Mutational analysis of a minibinder against a DUF167 family protein

The target is a DUF167 family protein from Sulfurimonas sp.

Target sequence: MRARDLAHLFYEWEGDVLVVNILGTPAAKRDVIGKVKGNQLKVSVKAQPQNGKATDYMVVFLAKELGVSTSAIEVVYGRESIHKQLRIKAPKKLPDNIEFE

Starting binder sequence: SKEAEKFAQSEDYAVLVNLLKAMAAKAEGKEKAALLKFLAENMGDWFDEDDLDEDDDEAIAFGLKVLSLPSVQNYIKDKPELKAILKDFLKAQ

Co-folded model of the target and the binder:
Amino acid sequence: MRARDLAHLFYEWEGDVLVVNILGTPAAKRDVIGKVKGNQLKVSVKAQPQNGKATDYMVVFLAKELGVSTSAIEVVYGRESIHKQLRIKAPKKLPDNIEFE
Amino acid sequence: SKEAEKFAQSEDYAVLVNLLKAMAAKAEGKEKAALLKFLAENMGDWFDEDDLDEDDDEAIAFGLKVLSLPSVQNYIKDKPELKAILKDFLKAQ
Repeated sequence: MRARDLAHLFYEWEGDVLVVNILGTPAAKRDVIGKVKGNQLKVSVKAQPQNGKATDYMVVFLAKELGVSTSAIEVVYGRESIHKQLRIKAPKKLPDNIEFE
Repeated sequence: SKEAEKFAQSEDYAVLVNLLKAMAAKAEGKEKAALLKFLAENMGDWFDEDDLDEDDDEAIAFGLKVLSLPSVQNYIKDKPELKAILKDFLKAQ
């Protein structure tokens, strides 16, 4: 299995909804969409991990990066976990390691 | 243990990992080697040596506050190599 095939395993499309597995890094120096680690996309945010605040901040950050409103992003699980899954309705922009369907 | 596995899913665990990465970025010699070894052996899902942040004082400051949490203390208590690393770091501060 090639590295490209493994990278594709961290996300899939359900119609126009992007479903993505996230490895979240709160309290980071910068907000950044990072590299793939296993079946997860590493995403770092500056926000501290308190009562889901880092996840809420990440949703705002990703909404801007992907060209959608925050209401288009659902946290399927992991609001208070480093392992998260998000559903993103109709993103208009994508990071380099994700392809449009 | 079940508690350790649950903790490794938590955002407090991520902050601890960030603390250790920041310590490794600042450390030299044997201390750096011990930190890198611990990270690779125990926190490999999070750790990539190319991923070390230089001079991440914010991660250190926040991570030091997180050390007092019962969940973090419980994780540390049965890891003598980590305790030694943290003790040496805190002594140097």

All structures and effects on binding described here are computed predictions, and none has been checked by experiment.

The first mutant combines E11F in the binder's second helix with D45N in a loop. The starting design cannot be placed reliably on the target, so neither original residue has assignable contacts. The mutant scores below the start, which remains the running best. Its placement is also uncertain, leaving the decline unexplained.

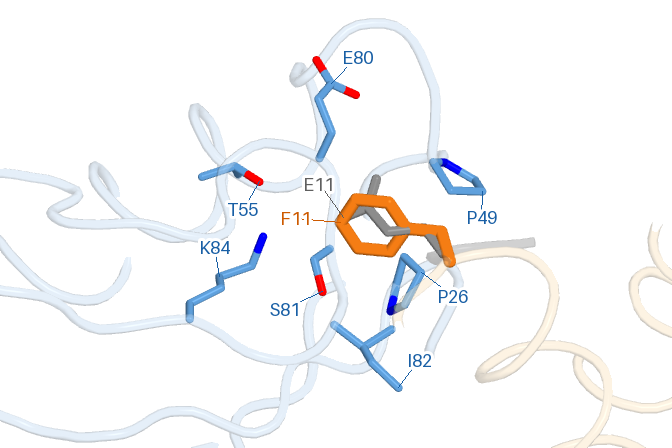
E11F, with the old side chain in gray, the new one in orange and target residues, including Pro26, Pro49 and Lys84, in blue. Throughout, dashed lines are the polar contacts of just the one model drawn; the discussion ignores those that don't recur across predictions.

D56S replaces a loop aspartate, also without known partners, with serine. The mutant scores level with the start, still lacks a defined binding mode and is not kept.

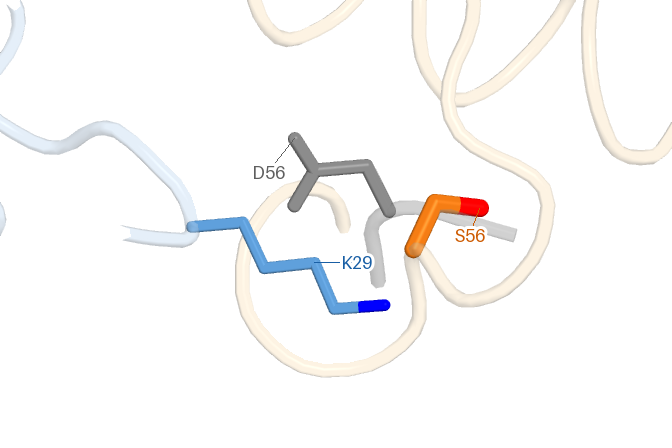
D56S with target Lys29.

Q9E and S10N alter the end of the first helix and the adjoining loop, where contacts are likewise undefined. This pair comes out behind in the prediction, with no dependable complex to show why.

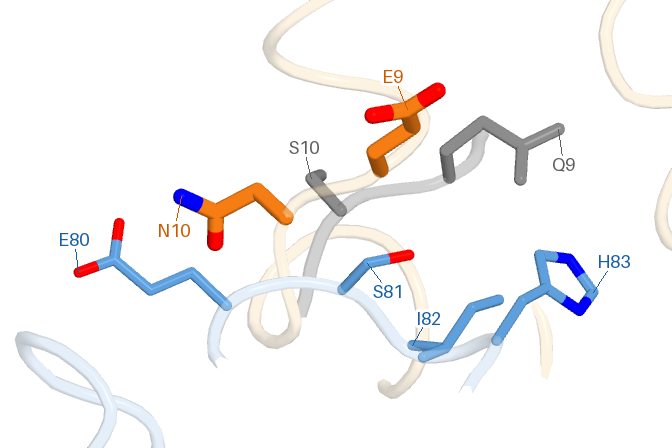
Q9E and S10N with target Glu80, Ser81, Ile82 and His83.

K21W puts an aromatic ring into the second helix, while F62T removes one from the fourth. Together they are computed to be roughly neutral, and the binder's position stays unresolved.

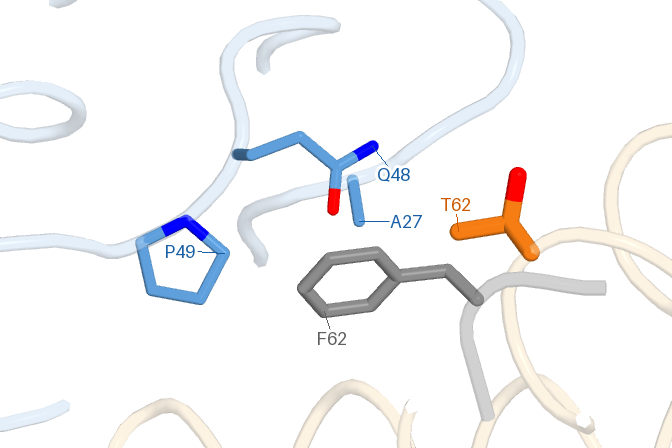
F62T with target Ala27, Gln48 and Pro49.

E11F is next paired with F47I, which exchanges an aromatic loop residue for a branched aliphatic one. The combination is computed to be unfavorable. No reliable interface emerges, and the two effects cannot be separated.

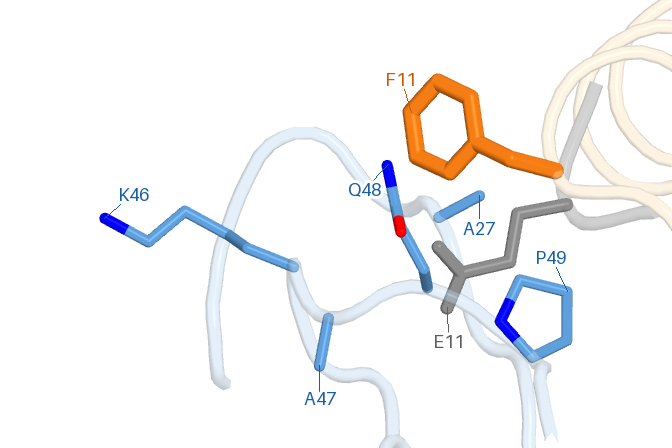
E11F, with the old binder overlaid on the new pose and target residues including Ala27, Gln48 and Pro49.

E54P replaces a loop glutamate with proline, removing a charge and restricting the backbone. The prediction is essentially unchanged, and the placement remains uncertain.

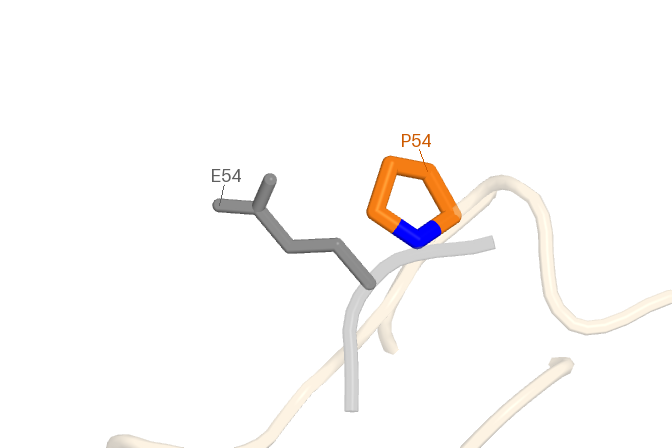
E54P, with no target residue near enough to draw.

D45T substitutes a neutral, branched side chain for a loop aspartate. It scores about the same as the start, again without a settled binding mode, so the running best is still unmutated.

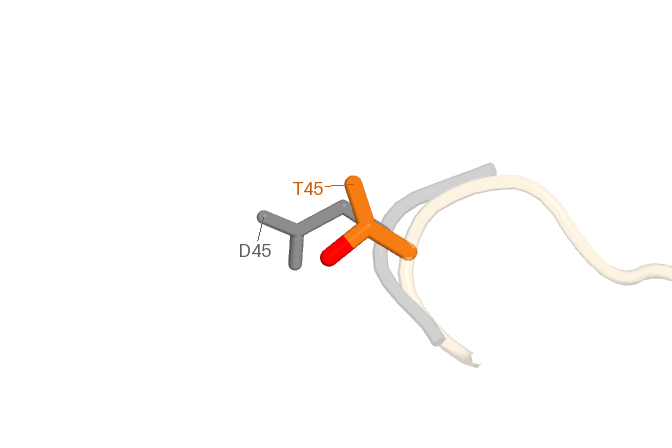
D45T, with no target residue within drawing range.

A59G and F62Y change two fourth-helix residues with no established contacts. The mutant comes out ahead in the prediction and becomes the running best. The binder now takes a defined position, with its Tyr62 against target Ala27, Gln48 and Pro49, while its Gly59 makes no persistent contact. Tyrosine plausibly suits this partly polar target loop by offering both a ring and a hydroxyl, although neither mutation is tested alone.

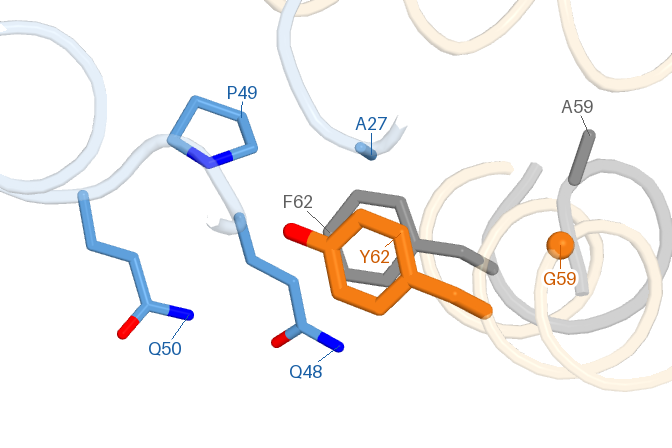
F62Y and A59G with target Ala27, Gln48, Pro49 and Gln50.

D45E and D55T alter two loop aspartates whose backbones hydrogen-bond to target Lys37 and Lys29, respectively. The pair scores far above the running best and is carried forward. Binder Glu45 only grazes target Lys37, while binder Thr55 hydrogen-bonds to the backbone of target Ala27, a residue that the binder's Tyr62 stops touching. Binder Asp53 gains a salt bridge to target Lys29, and binder Glu54 gains a main-chain hydrogen bond with that lysine and a salt bridge to target Lys42. The benefit probably reflects a better fit of the whole acidic loop against the target's lysines.

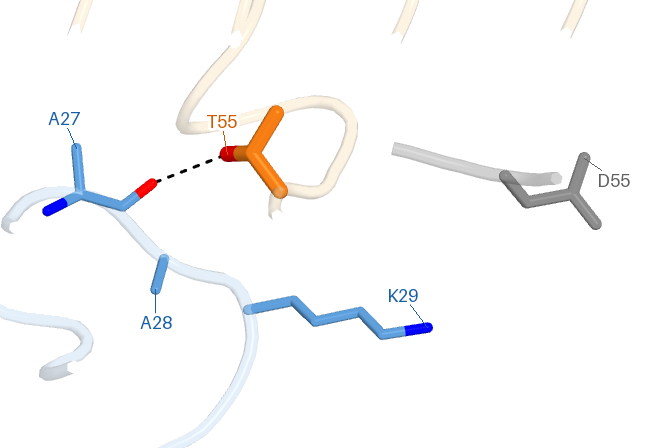
D55T with target Ala27, Ala28 and Lys29, the old binder overlaid on the new pose.

The next mutant carries Q9K and T55E. Binder Gln9 hydrogen-bonds to target Ser81 and Ile82 through its backbone and to His83 through its side chain, and binder Thr55 bonds to target Ala27. The mutant is computed to be strongly unfavorable and is dropped. The new lysine keeps the backbone bonds but merely rests against target His83, and the new glutamate makes a backbone bond to target Lys29 in place of the Ala27 bond. Binder Tyr62 regains target Ala27, but binder Asp53 and Glu54 lose their links to target Lys29. Polar contacts thus suffer at two sites, and either could account for the decline.

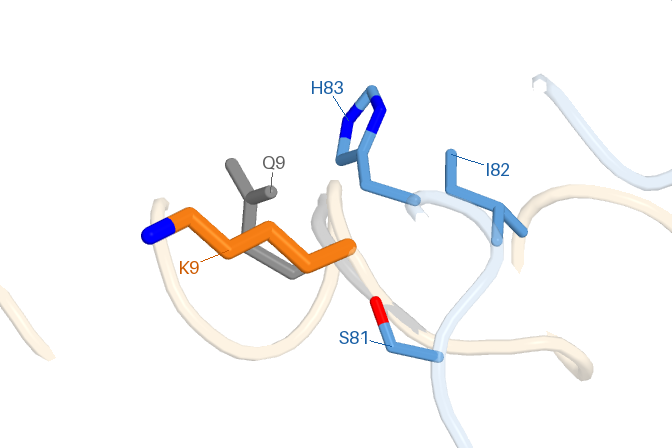
Q9K with target Ser81, Ile82 and His83.

W46I shrinks a loop tryptophan that lies against target Leu23 and Ile82. This mutant scores above the running best and replaces it. The isoleucine retains only the Leu23 contact, but the backbone of binder Gly44 now bonds to target Lys37, and binder Glu45 packs and hydrogen-bonds with target His83. Binder Lys21 also no longer sits close to the like-charged target Lys42. A smaller hydrophobic side chain may let the surrounding loop settle more closely.

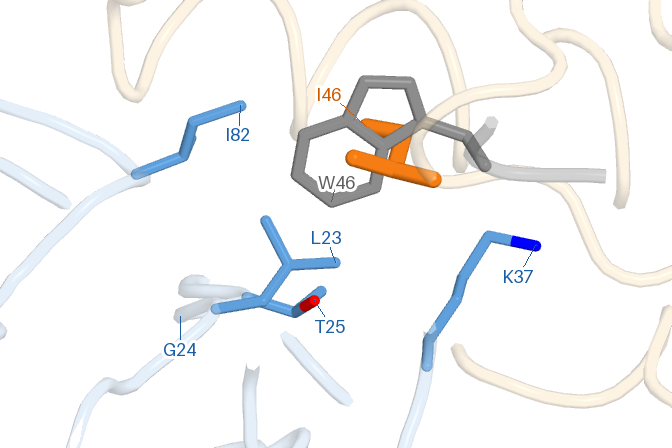
W46I with target residues including Leu23, Lys37 and Ile82.

E11D shortens a second-helix glutamate that contacts target Pro26, Pro49, Glu80 and Ser81 and forms a salt bridge with Lys84. The mutant comes out behind in the prediction and is not kept. Of those target partners, aspartate holds only the two prolines, although binder Ile46 gains contact with target Ile82. Since the charge is unchanged, the likely problem is insufficient reach.

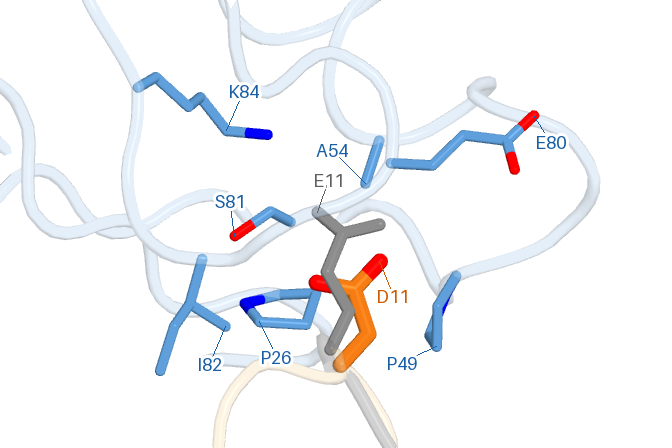
E11D with target residues including Pro26, Pro49, Glu80, Ser81 and Lys84.

G59S adds a small side chain where the fourth helix brushes target Ala27. The mutation is computed to be favorable and joins the running best. Serine lightly touches target Ala27, Ala28 and Lys29. Binder Ile46 gains packing with target Ile82, and binder Asp53 loses its salt bridge to target Lys29 while gaining a backbone bond to Arg30. Serine may steady the helix relative to glycine or shift the nearby loop, as its own faint contacts explain little.

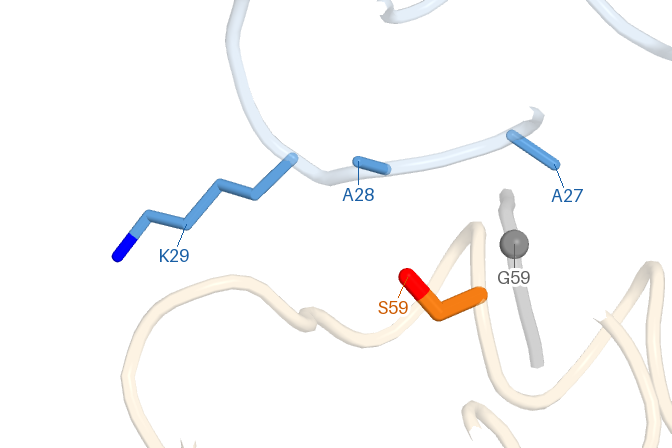
G59S with target Ala27, Ala28 and Lys29.

D12K reverses the charge of a second-helix residue in marginal contact with target Pro49. It scores on a par with the running best and is not adopted. The lysine finds no consistent partner, suggesting a peripheral position that tolerates either charge.

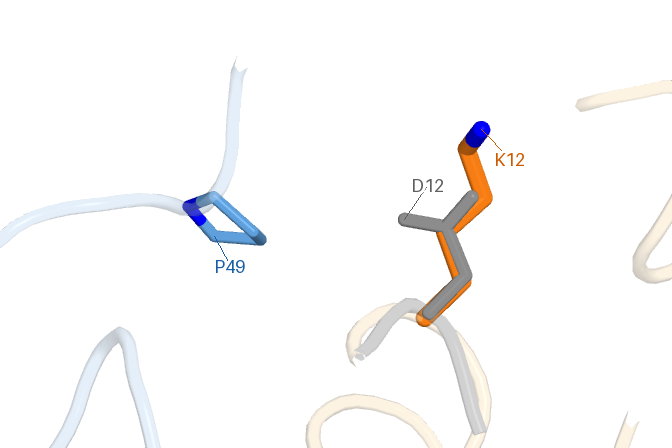
D12K with target Pro49.

D48L replaces a loop aspartate that lies against target Lys37 and forms salt bridges with both Lys37 and Lys42. The mutant scores below the running best. Leucine preserves the packing but neither salt bridge. Binder Glu54 pairs with target Lys42, but binder Lys21 also approaches that positive charge. The two target lysines appear to favor a carboxylate here over a hydrocarbon of similar shape.

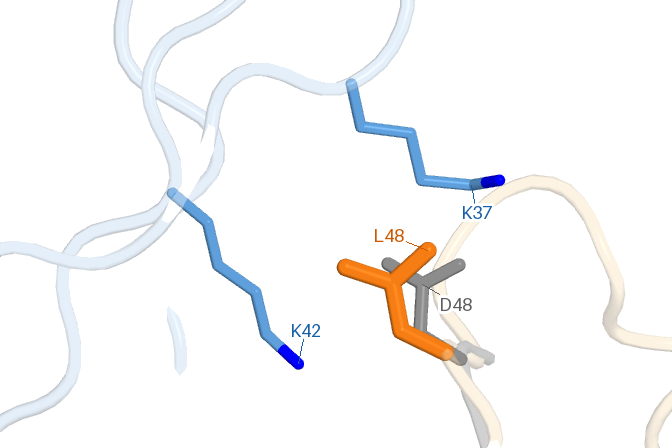
D48L with target Lys37 and Lys42.

A8L enlarges a first-helix alanine that just reaches target Ile82, and F47H replaces a loop phenylalanine whose backbone bonds to target Lys37. Together they come out far behind in the prediction. Leucine adds no appreciable contact, and histidine has no lasting one. Binder Gly44, Ile46 and Ala14 lose target Lys37, Ile82 and Pro26, respectively, although binder Glu54 gains a salt bridge to target Lys42. The phenylalanine may support the loop's shape, or the leucine may displace the helices, but the pair does not distinguish these explanations.

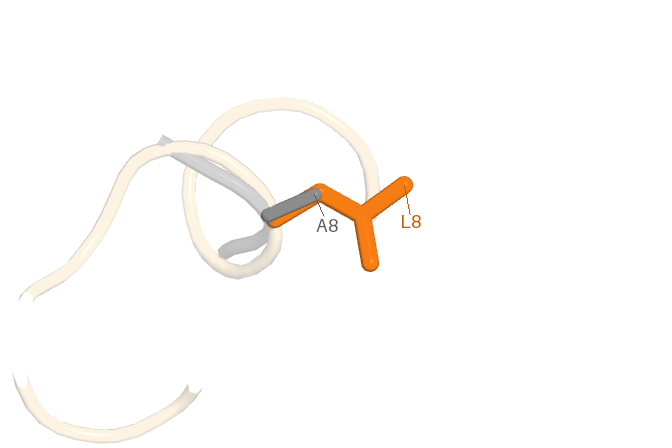
A8L, with no target residue close enough to show.

E11R puts a positive side chain in place of the glutamate that pairs with target Lys84 and lies among Pro26, Pro49, Glu80 and Ser81. The mutant scores far below the running best, and the binder can no longer be placed reliably. Repulsion from target Lys84 is a likely cause. A need for both negative charge and sufficient length would also fit the results with aspartate and, less directly, phenylalanine.

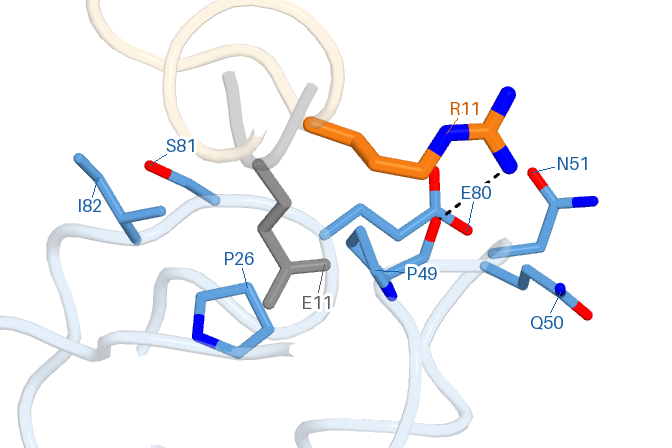
E11R with target residues including Pro26, Pro49, Glu80 and Ser81.

Q9Y and D53W introduce two aromatic residues. Binder Gln9 hydrogen-bonds to target Ser81, Ile82 and His83, while Asp53 in the binder's loop holds target Arg30 by a backbone bond and a salt bridge. The pair is computed to be unfavorable and is not kept. Tyrosine retains the backbone bonds but only packs against target His83, and tryptophan loses target Arg30 and skims Lys29. Binder Glu11, Ala14 and Glu54 also lose contacts with target Ser81, Pro26 and Lys29, respectively. Added bulk seems a poor substitute for these polar interactions.

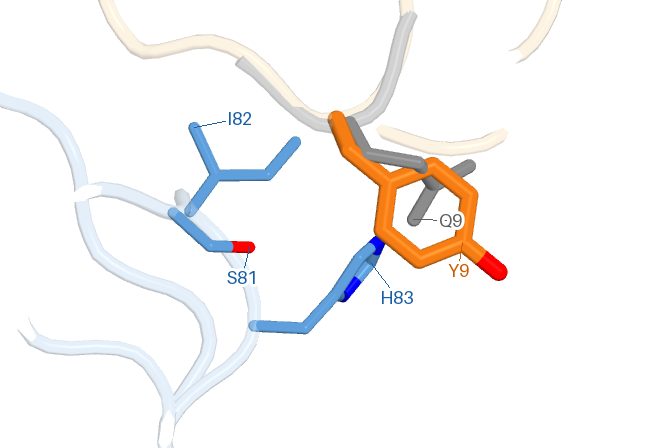
Q9Y with target Ser81, Ile82 and His83.

The best design overall is the running best established by G59S. It differs from the start by D45E, W46I, D55T, A59S and F62Y, scores far above it and has a confidently predicted interface.

Final binder sequence: SKEAEKFAQSEDYAVLVNLLKAMAAKAEGKEKAALLKFLAENMGEIFDEDDLDETDDESIAYGLKVLSLPSVQNYIKDKPELKAILKDFLKAQ

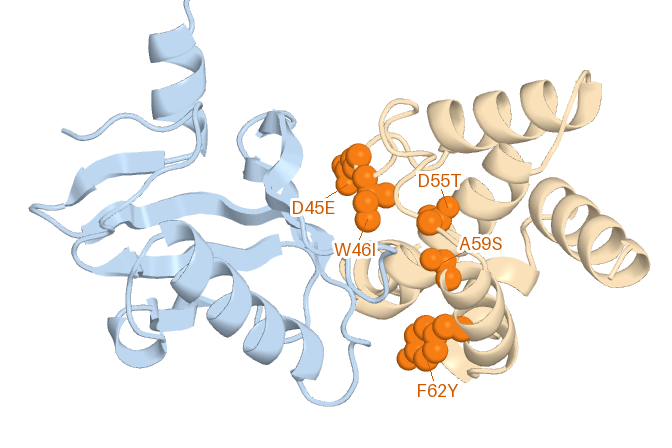
The final complex, with the target in pale blue, the binder in pale orange and side chains that differ from the start as orange spheres.

The predictions favor a binder that presents an acidic loop to the target's basic residues. Binder Asp48 pairs with target Lys37 and Lys42, and binder Asp50, Asp51 and Asp53 pair with target Lys35, Lys42 and Arg30, respectively. The loop's backbone also contributes, with binder Gly44 and Phe47 bonding to target Lys37 and binder Glu54 to target Lys29. Within this loop, Glu45 and Thr55 are favored as a pair, and isoleucine is preferred to tryptophan at position 46, beside target Ile82.

On the binder's helices, the predictions favor glutamate at position 11 to reach target Lys84 and serine over glycine at 59. With support only from paired mutations, they also favor glutamine at 9 to hydrogen-bond with target His83, and tyrosine at 62 to cover target Ala27, Gln48 and Pro49 and bond to Gln50. Binder Ala14, Val15 and Asn18, which are never varied, add contacts around target Pro26 and Pro49. The changes to avoid in the binder are shortening Glu11 or reversing its charge, making Asp48 hydrophobic and, less certainly, enlarging Ala8, replacing Gln9, Phe47 or Asp53, or returning an acidic side chain to position 55.